# Fitting a minibinder to an EVE domain protein

An isoleucine, in a loop between two prolines, is the landmark of this site on an EVE domain-containing protein from Ktedonobacter. Every structure and binding outcome here is computed by a model, not measured in an experiment.

Target: MYIPTYWLKLYTEETWQEFLNNARGEISGFHESRWSIVQQVRPGDYLICYLTGVSRLIGILEVVSEAFEDSTPIWKNEVFPCRLKVKPVIRLTPETGVPIKHLRDQLTIFENRNNPRAWIGHVRASPAKWETSDGEVIVAALKEAQKNPVIRPLTKRRETSKSQSST

Starting binder: NQEEQEELEELEEAARRLKRLMRRKGFSYEQGLRSMRAYREDNPENFENPSVRELYDRIYRRLQRLAEEERRRRRRQ

The two are predicted to dock like this:
Amino acid sequence: MYIPTYWLKLYTEETWQEFLNNARGEISGFHESRWSIVQQVRPGDYLICYLTGVSRLIGILEVVSEAFEDSTPIWKNEVFPCRLKVKPVIRLTPETGVPIKHLRDQLTIFENRNNPRAWIGHVRASPAKWETSDGEVIVAALKEAQKNPVIRPLTKRRETSKSQSST
Amino acid sequence: NQEEQEELEELEEAARRLKRLMRRKGFSYEQGLRSMRAYREDNPENFENPSVRELYDRIYRRLQRLAEEERRRRRRQ
Repeated sequence: MYIPTYWLKLYTEETWQEFLNNARGEISGFHESRWSIVQQVRPGDYLICYLTGVSRLIGILEVVSEAFEDSTPIWKNEVFPCRLKVKPVIRLTPETGVPIKHLRDQLTIFENRNNPRAWIGHVRASPAKWETSDGEVIVAALKEAQKNPVIRPLTKRRETSKSQSST
Repeated sequence: NQEEQEELEELEEAARRLKRLMRRKGFSYEQGLRSMRAYREDNPENFENPSVRELYDRIYRRLQRLAEEERRRRRRQ
């Protein structure tokens, strides 16, 4: 019996919009250097969609294919040829995403309390395997946000602040 | 000072974007109040700035009035 794995998937605001607009929310893509780890992702696994810059969780996608190579343009600034077919389980917007720090008492990525910035290492590259318990916490939080959305506008100040690097 | 001006400008921008989202997406004034409360919870350090507190209070009271008016209109329908 296969137990689904949760995998982190990083997006910027731009690559998230291109995923929705140009891939119809059905193709997720990764840098060519990530091919060996993308091949470990199996149909039935989930992608945890994380929006960089504002540190928000914005969706859960179900993986519905094996990894494949495709250079058909989807994203404006990079090809991302290592691809998975996906379908939405939960889809928020950048403005209704859940700040990941709201879950700090529930997620294992925050367990190192001696270094309050240690969690950042868990959101640096994708795909990355996360604990099943973290995936389940996030699914519950995103379902609640979908029923009762809280609007958090995106502001330009993040462009001049110490933001996380994207992609 | 410059930091306080930037904090105030950030709140002004957030409020403008919230207003546009509410118009375009049909969000209620109750949802707008929740958004403003979330701003306060997410940015407690910005509330050391008196200009931020003053603007926030003004926006919040306006949304409260609008939410009350919206609730009254719904009861008459």

Each design is compared with the baseline, the best binder so far. Substitutions are always in the 77-residue binder, and higher residue numbers belong to the target.

## 1. E13W+L21V

What happens if the binder's first helix takes tryptophan at 13 and valine at 21?

Prediction: The pair is severely damaging. Glu13 lay against the target's Thr155 and Lys156, hydrogen bonding to the latter's backbone, while Leu21 touched Glu95. The model now finds no reliable binding arrangement, and either substitution could be responsible.

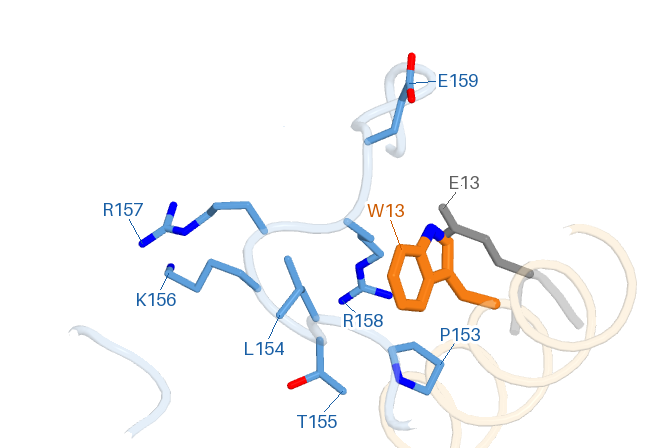
E13W near target Thr155 and Lys156, with the old side chain gray, the new one orange and target residues blue. Each close-up shows one of several predicted models, with close polar atoms joined by dashes; the description keeps to bonds found in a majority of the models.

## 2. D42W

How does tryptophan fare in place of Asp42, in the second helix?

Prediction: It is highly damaging. Asp42 made a hydrogen bond to the target's His102 and a salt bridge to Arg152. A bulky, neutral ring cannot pair charges with arginine, which may explain why no convincing complex forms.

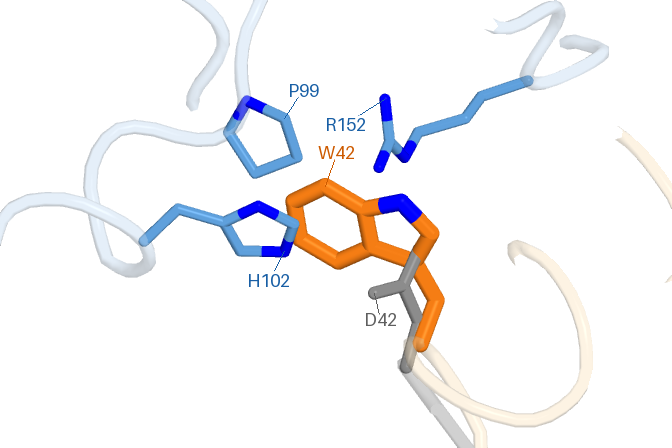
D42W laid onto the earlier pose, beside target His102 and Arg152.

## 3. S35M

What does methionine do at Ser35, also in the second helix?

Prediction: The damage is large. Ser35 nestled against the target's Ile151 and hydrogen bonded to its backbone. Methionine is longer and has no hydroxyl, and the binder's placement becomes uncertain.

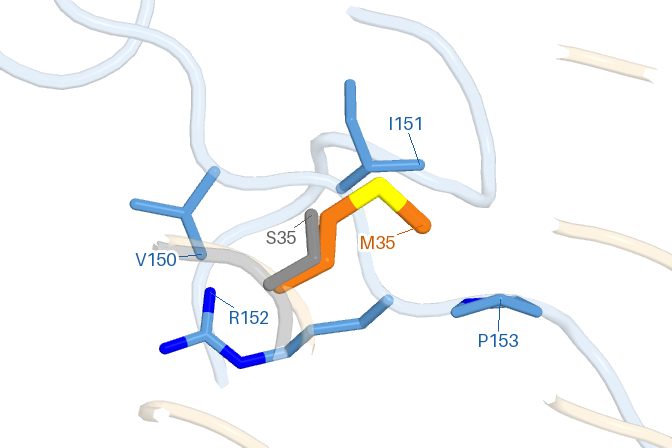
S35M laid onto the earlier pose, near target Ile151 and Arg152.

## 4. L18A+S35G

What follows from shrinking Leu18 and Ser35, one in each helix?

Prediction: Together they are severely damaging. Both residues touched the target's Ile151, so trimming them probably strips away its cover along with the serine's hydrogen bond. No dependable complex remains.

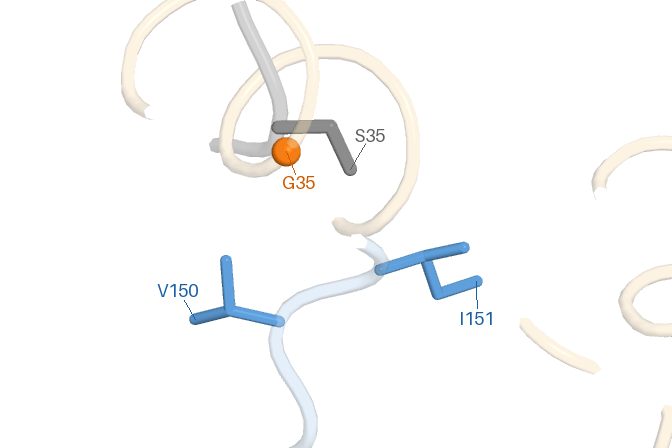
S35G beside target Val150 and Ile151.

## 5. K25S

Does serine in place of Lys25, in the first helix, matter?

Prediction: It is advantageous, and K25S enters the baseline. Neither residue keeps up any contact with the target, so the contacts do not explain the gain.

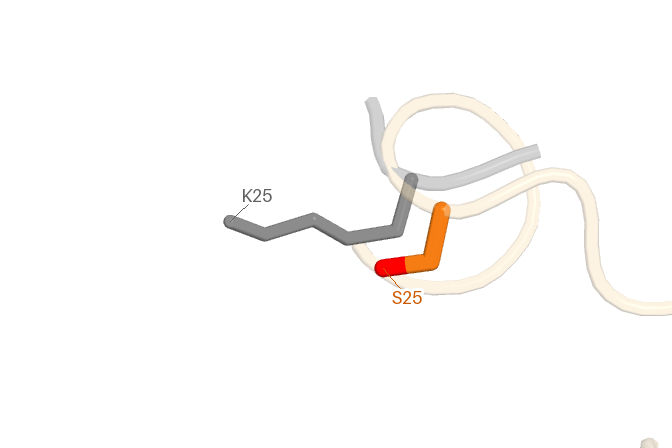
K25S, with no target residue close enough to draw.

## 6. A14P+A38D

How do proline at 14 and aspartate at 38 compare with two alanines?

Prediction: They prove very damaging. Ala14 rested on the target's Pro153, and Ala38 grazed Val150 and Arg152. Proline may distort the first helix, or aspartate may bring charge into a tight space. Either could leave the binder without a clear position.

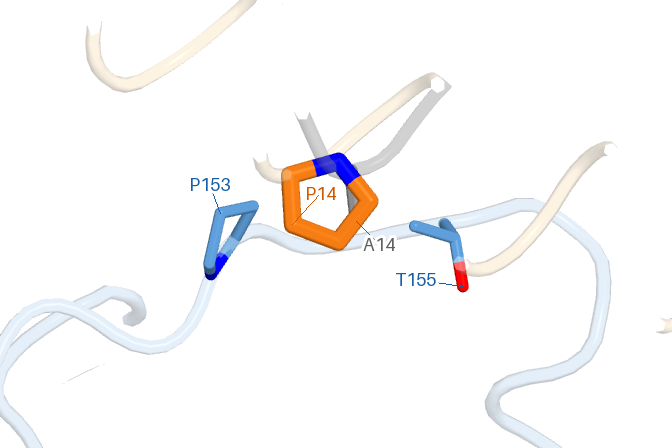
A14P laid onto the earlier pose, near target Pro153 and Thr155.

## 7. L21I+D42E

What comes of two conservative substitutions, at Leu21 and Asp42?

Prediction: The combination is advantageous, and both are carried forward. Ile21 touches the target's Glu95 and Ile151, as leucine did. Glu42 keeps the Arg152 salt bridge and leans on His102 instead of hydrogen bonding to it. The binder's Arg34 also gains contact with Val150. The fit may be snugger, though neither substitution can be credited alone.

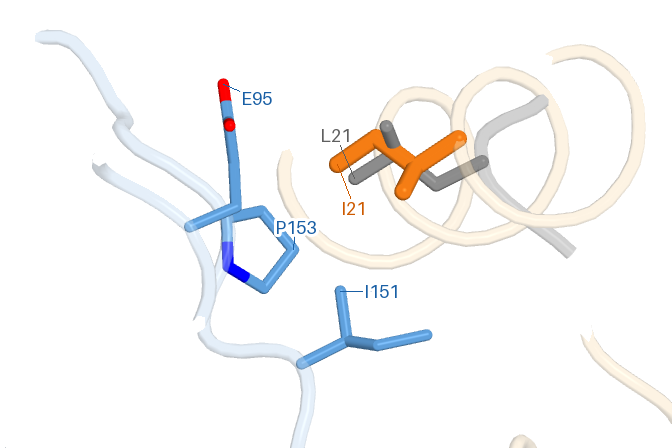
L21I among target Glu95, Ile151 and Pro153.

## 8. R17N+E42D

What if Arg17, in the first helix, becomes asparagine while 42 returns to aspartate?

Prediction: The pair is tolerated, with no real change, so the baseline stands. Asn17 keeps arginine's hydrogen bond to the backbone of the target's Leu154 but loses its packing against Pro153 and Leu154. Asp42 bonds to His102 again and still pairs with Arg152, while the binder's Arg34 leaves Val150.

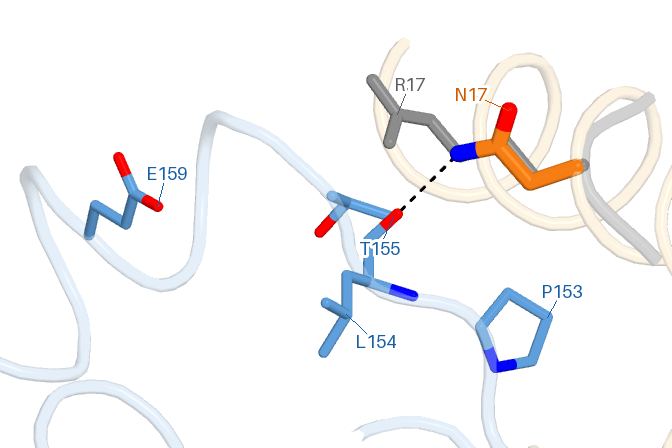
R17N near target Pro153 and Leu154.

## 9. I21H+E42D

How does the same aspartate fare alongside histidine at 21?

Prediction: This pairing is strongly damaging. His21 still touches the target's Glu95 and Ile151, and Asp42 engages His102 and Arg152, so the contacts reveal little. Because design 8 tolerated E42D, suspicion falls on the polar histidine ring beside greasy Ile151.

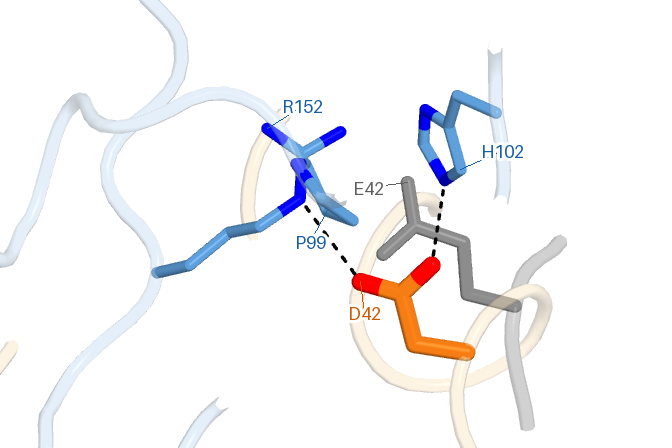
E42D beside target His102 and Arg152.

## 10. E7R+R34N

What results from adding an arginine to the first helix and removing one from the second?

Prediction: The result is plainly damaging. Arg34 hydrogen bonded to the backbone of the target's Pro149 and lay along Val150, whereas the shorter Asn34 only brushes them. Arg7 lacks Glu7's faint contact with Arg157, and the binder's Glu10 loses its Arg157 salt bridge and Thr155 hydrogen bond. Either region could account for the decline.

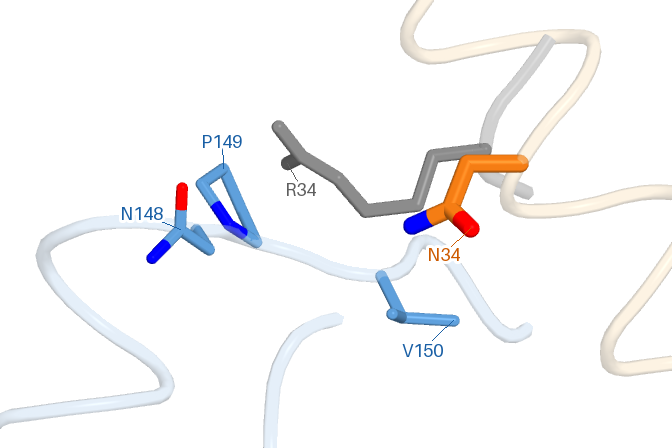
R34N near target Asn148, Pro149 and Val150.

## 11. E13W+S35F

What do aromatic rings at 13 and 35 do?

Prediction: They are severely damaging. Glu13 and Ser35 hydrogen bonded to the target backbone at Lys156 and Ile151, respectively. With the rings in place, the model cannot settle on a complex, perhaps because of crowding.

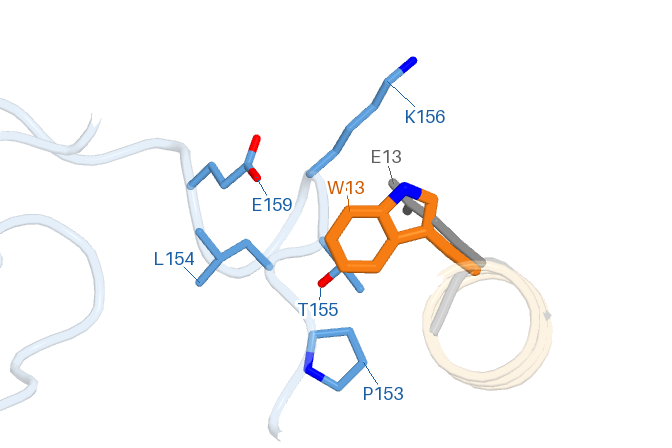
E13W laid onto the earlier pose, near target Thr155 and Lys156.

## 12. I21K+Q31F

What about lysine at 21, with phenylalanine at 31 in the second helix?

Prediction: Heavy damage follows, and no trustworthy arrangement emerges. Ile21 touched the target's Glu95 and Ile151, while Gln31 skimmed Pro149. Lysine could in principle pair with Glu95, but may place charge against Ile151. The ring at 31 may also be too large.

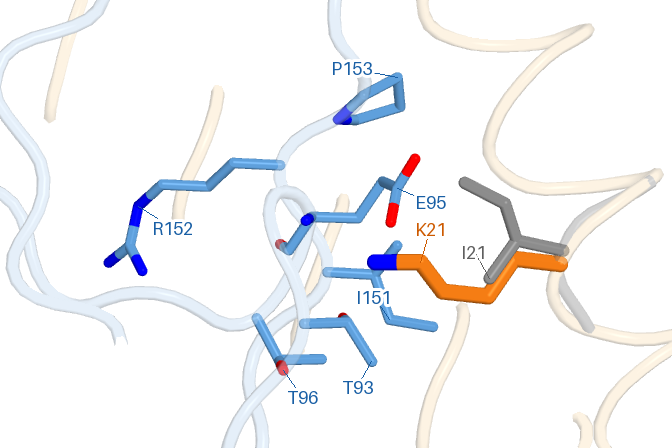
I21K laid onto the earlier pose, near target Glu95 and Ile151.

## 13. S35G

What does glycine at 35 do on its own?

Prediction: It is highly damaging. The hydrogen bond to the target's Ile151 disappears, and Gly35 hardly reaches Val150 or Ile151. The binder's Arg34 loses Val150, and Glu42's added contacts with His102 and Arg152 do not compensate. Smallness alone apparently cannot replace serine's hydroxyl.

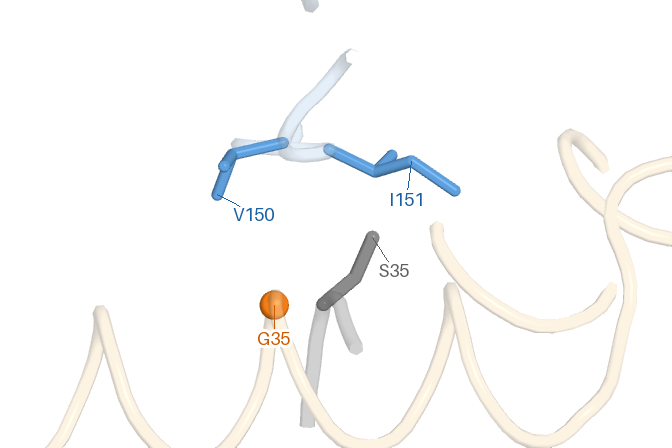
S35G next to target Val150 and Ile151.

## 14. S35M

How does methionine at 35 fare in the current baseline?

Prediction: Once again it is severely damaging. Serine's bond and close fit to the target's Ile151 give way to an unresolved complex. With design 13, this suggests the position needs both small size and a hydrogen-bonding group.

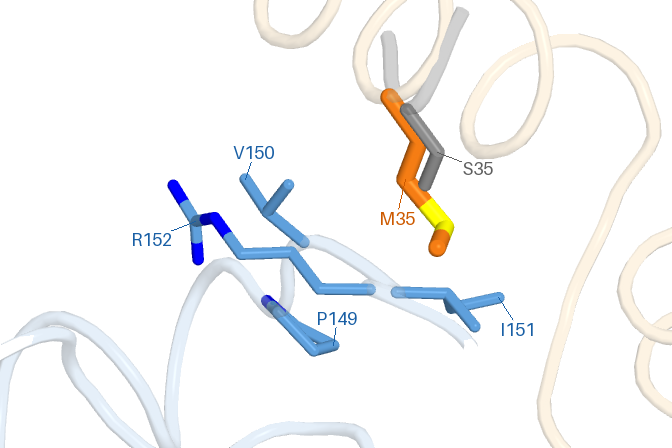
S35M laid onto the earlier pose, near target Val150 and Ile151.

## 15. E6V+A14N

What changes with valine at 6 and asparagine at 14, both in the first helix?

Prediction: They are tolerated without clear gain, and neither is kept. Val6 grazes the target's Arg157 as glutamate did, and Asn14 presses on Pro153, which alanine only brushed. The binder's Glu10 and Glu13 lose their hydrogen bonds to Thr155 and Lys156, so those may be dispensable or offset by the new contact.

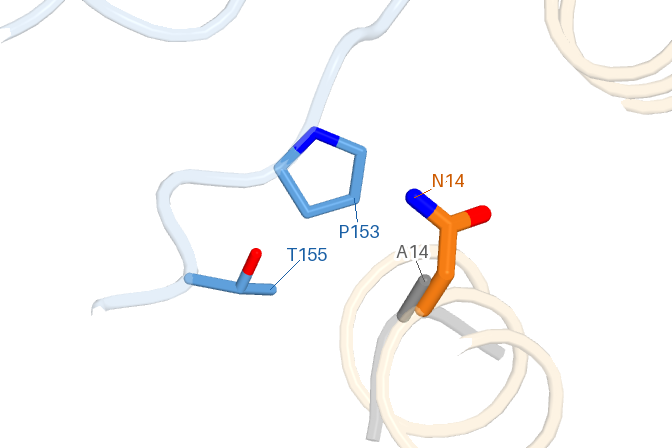
A14N near target Pro153 and Thr155.

## 16. E13R+L18F

How does the first helix take a charge reversal at 13 and a ring at 18?

Prediction: The two are damaging. Arg13 gives up glutamate's contacts with the target's Thr155 and Lys156, and the binder's Glu10 loses its salt bridge to Arg157. Phe18 touches Ile151 as leucine did. Repulsion from the target's basic stretch is plausible, but so is a poorer fit at 18.

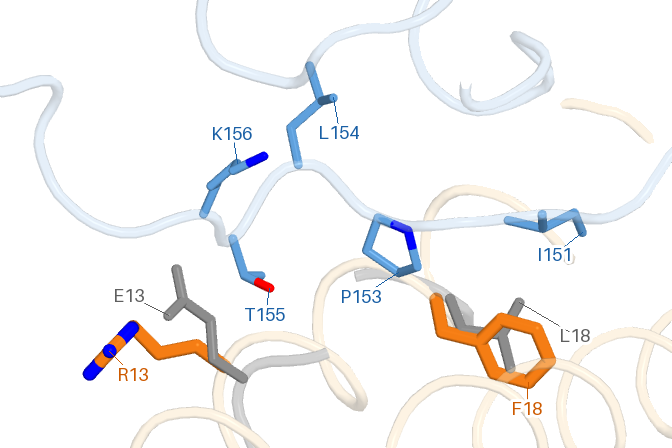
L18F and E13R near target Ile151, Thr155 and Lys156.

## 17. R17G+Q31V

What happens when Arg17 becomes glycine and Gln31 becomes valine?

Prediction: The pair is advantageous and joins the baseline. Val31 sits against the target's Pro149 and Ile151, where glutamine only skimmed Pro149, and the binder's Arg34 gains Asn148. Gly17 loses the Leu154 hydrogen bond and scarcely meets Pro153, while Glu10 lets go of Thr155 and its packing on Arg157. Better nonpolar cover of the loop may outweigh these losses, though the substitutions were not tested separately.

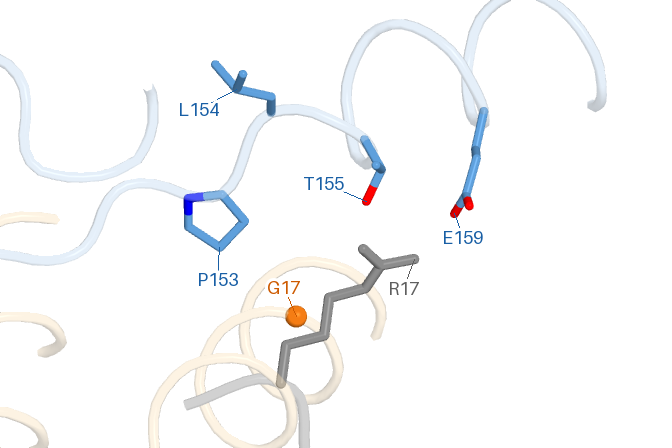
R17G near target Pro153 and Leu154.

## What this target wants

The best design carries R17G+L21I+K25S+Q31V+D42E. It is predicted to be far better than the start, and the model is confident of its interface.

Final binder: NQEEQEELEELEEAARGLKRIMRRSGFSYEVGLRSMRAYREENPENFENPSVRELYDRIYRRLQRLAEEERRRRRRQ

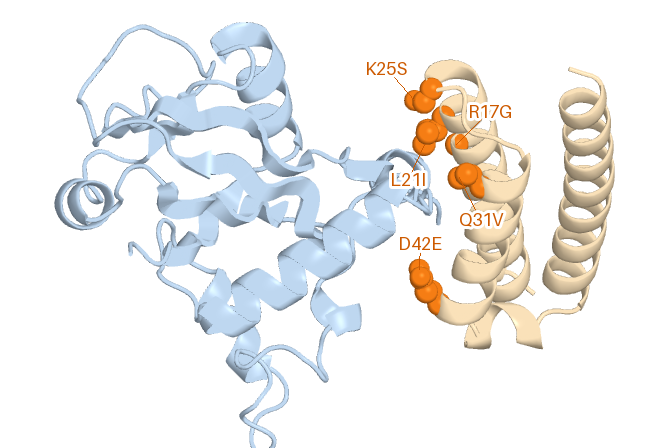
The final complex, with the target pale blue, the binder pale orange and side chains that differ from the start as orange spheres.

The predictions favor a nonpolar cradle around the target's Ile151, built from the binder's Leu18, Ile21, Phe27 and Val31. Ile21 also reaches Glu95 and Pro153, while Phe27 and Val31 cover Pro149.

They also favor polar anchors on the second helix. Ser35 bonds to the backbone of the target's Ile151, and long Arg34 bonds to that of Pro149 while lying along Asn148 and Val150. An acid at 42, glutamate or aspartate, meets Arg152 and His102. The first helix's hydrogen bonds to target residues 154 to 156 appear more negotiable.

The predictions argue most directly against glycine or methionine at 35 and tryptophan at 42. Less certainly, since these came in pairs, they disfavor histidine or lysine at 21, tryptophan or arginine at 13, proline at 14 and a shorter side chain at 34.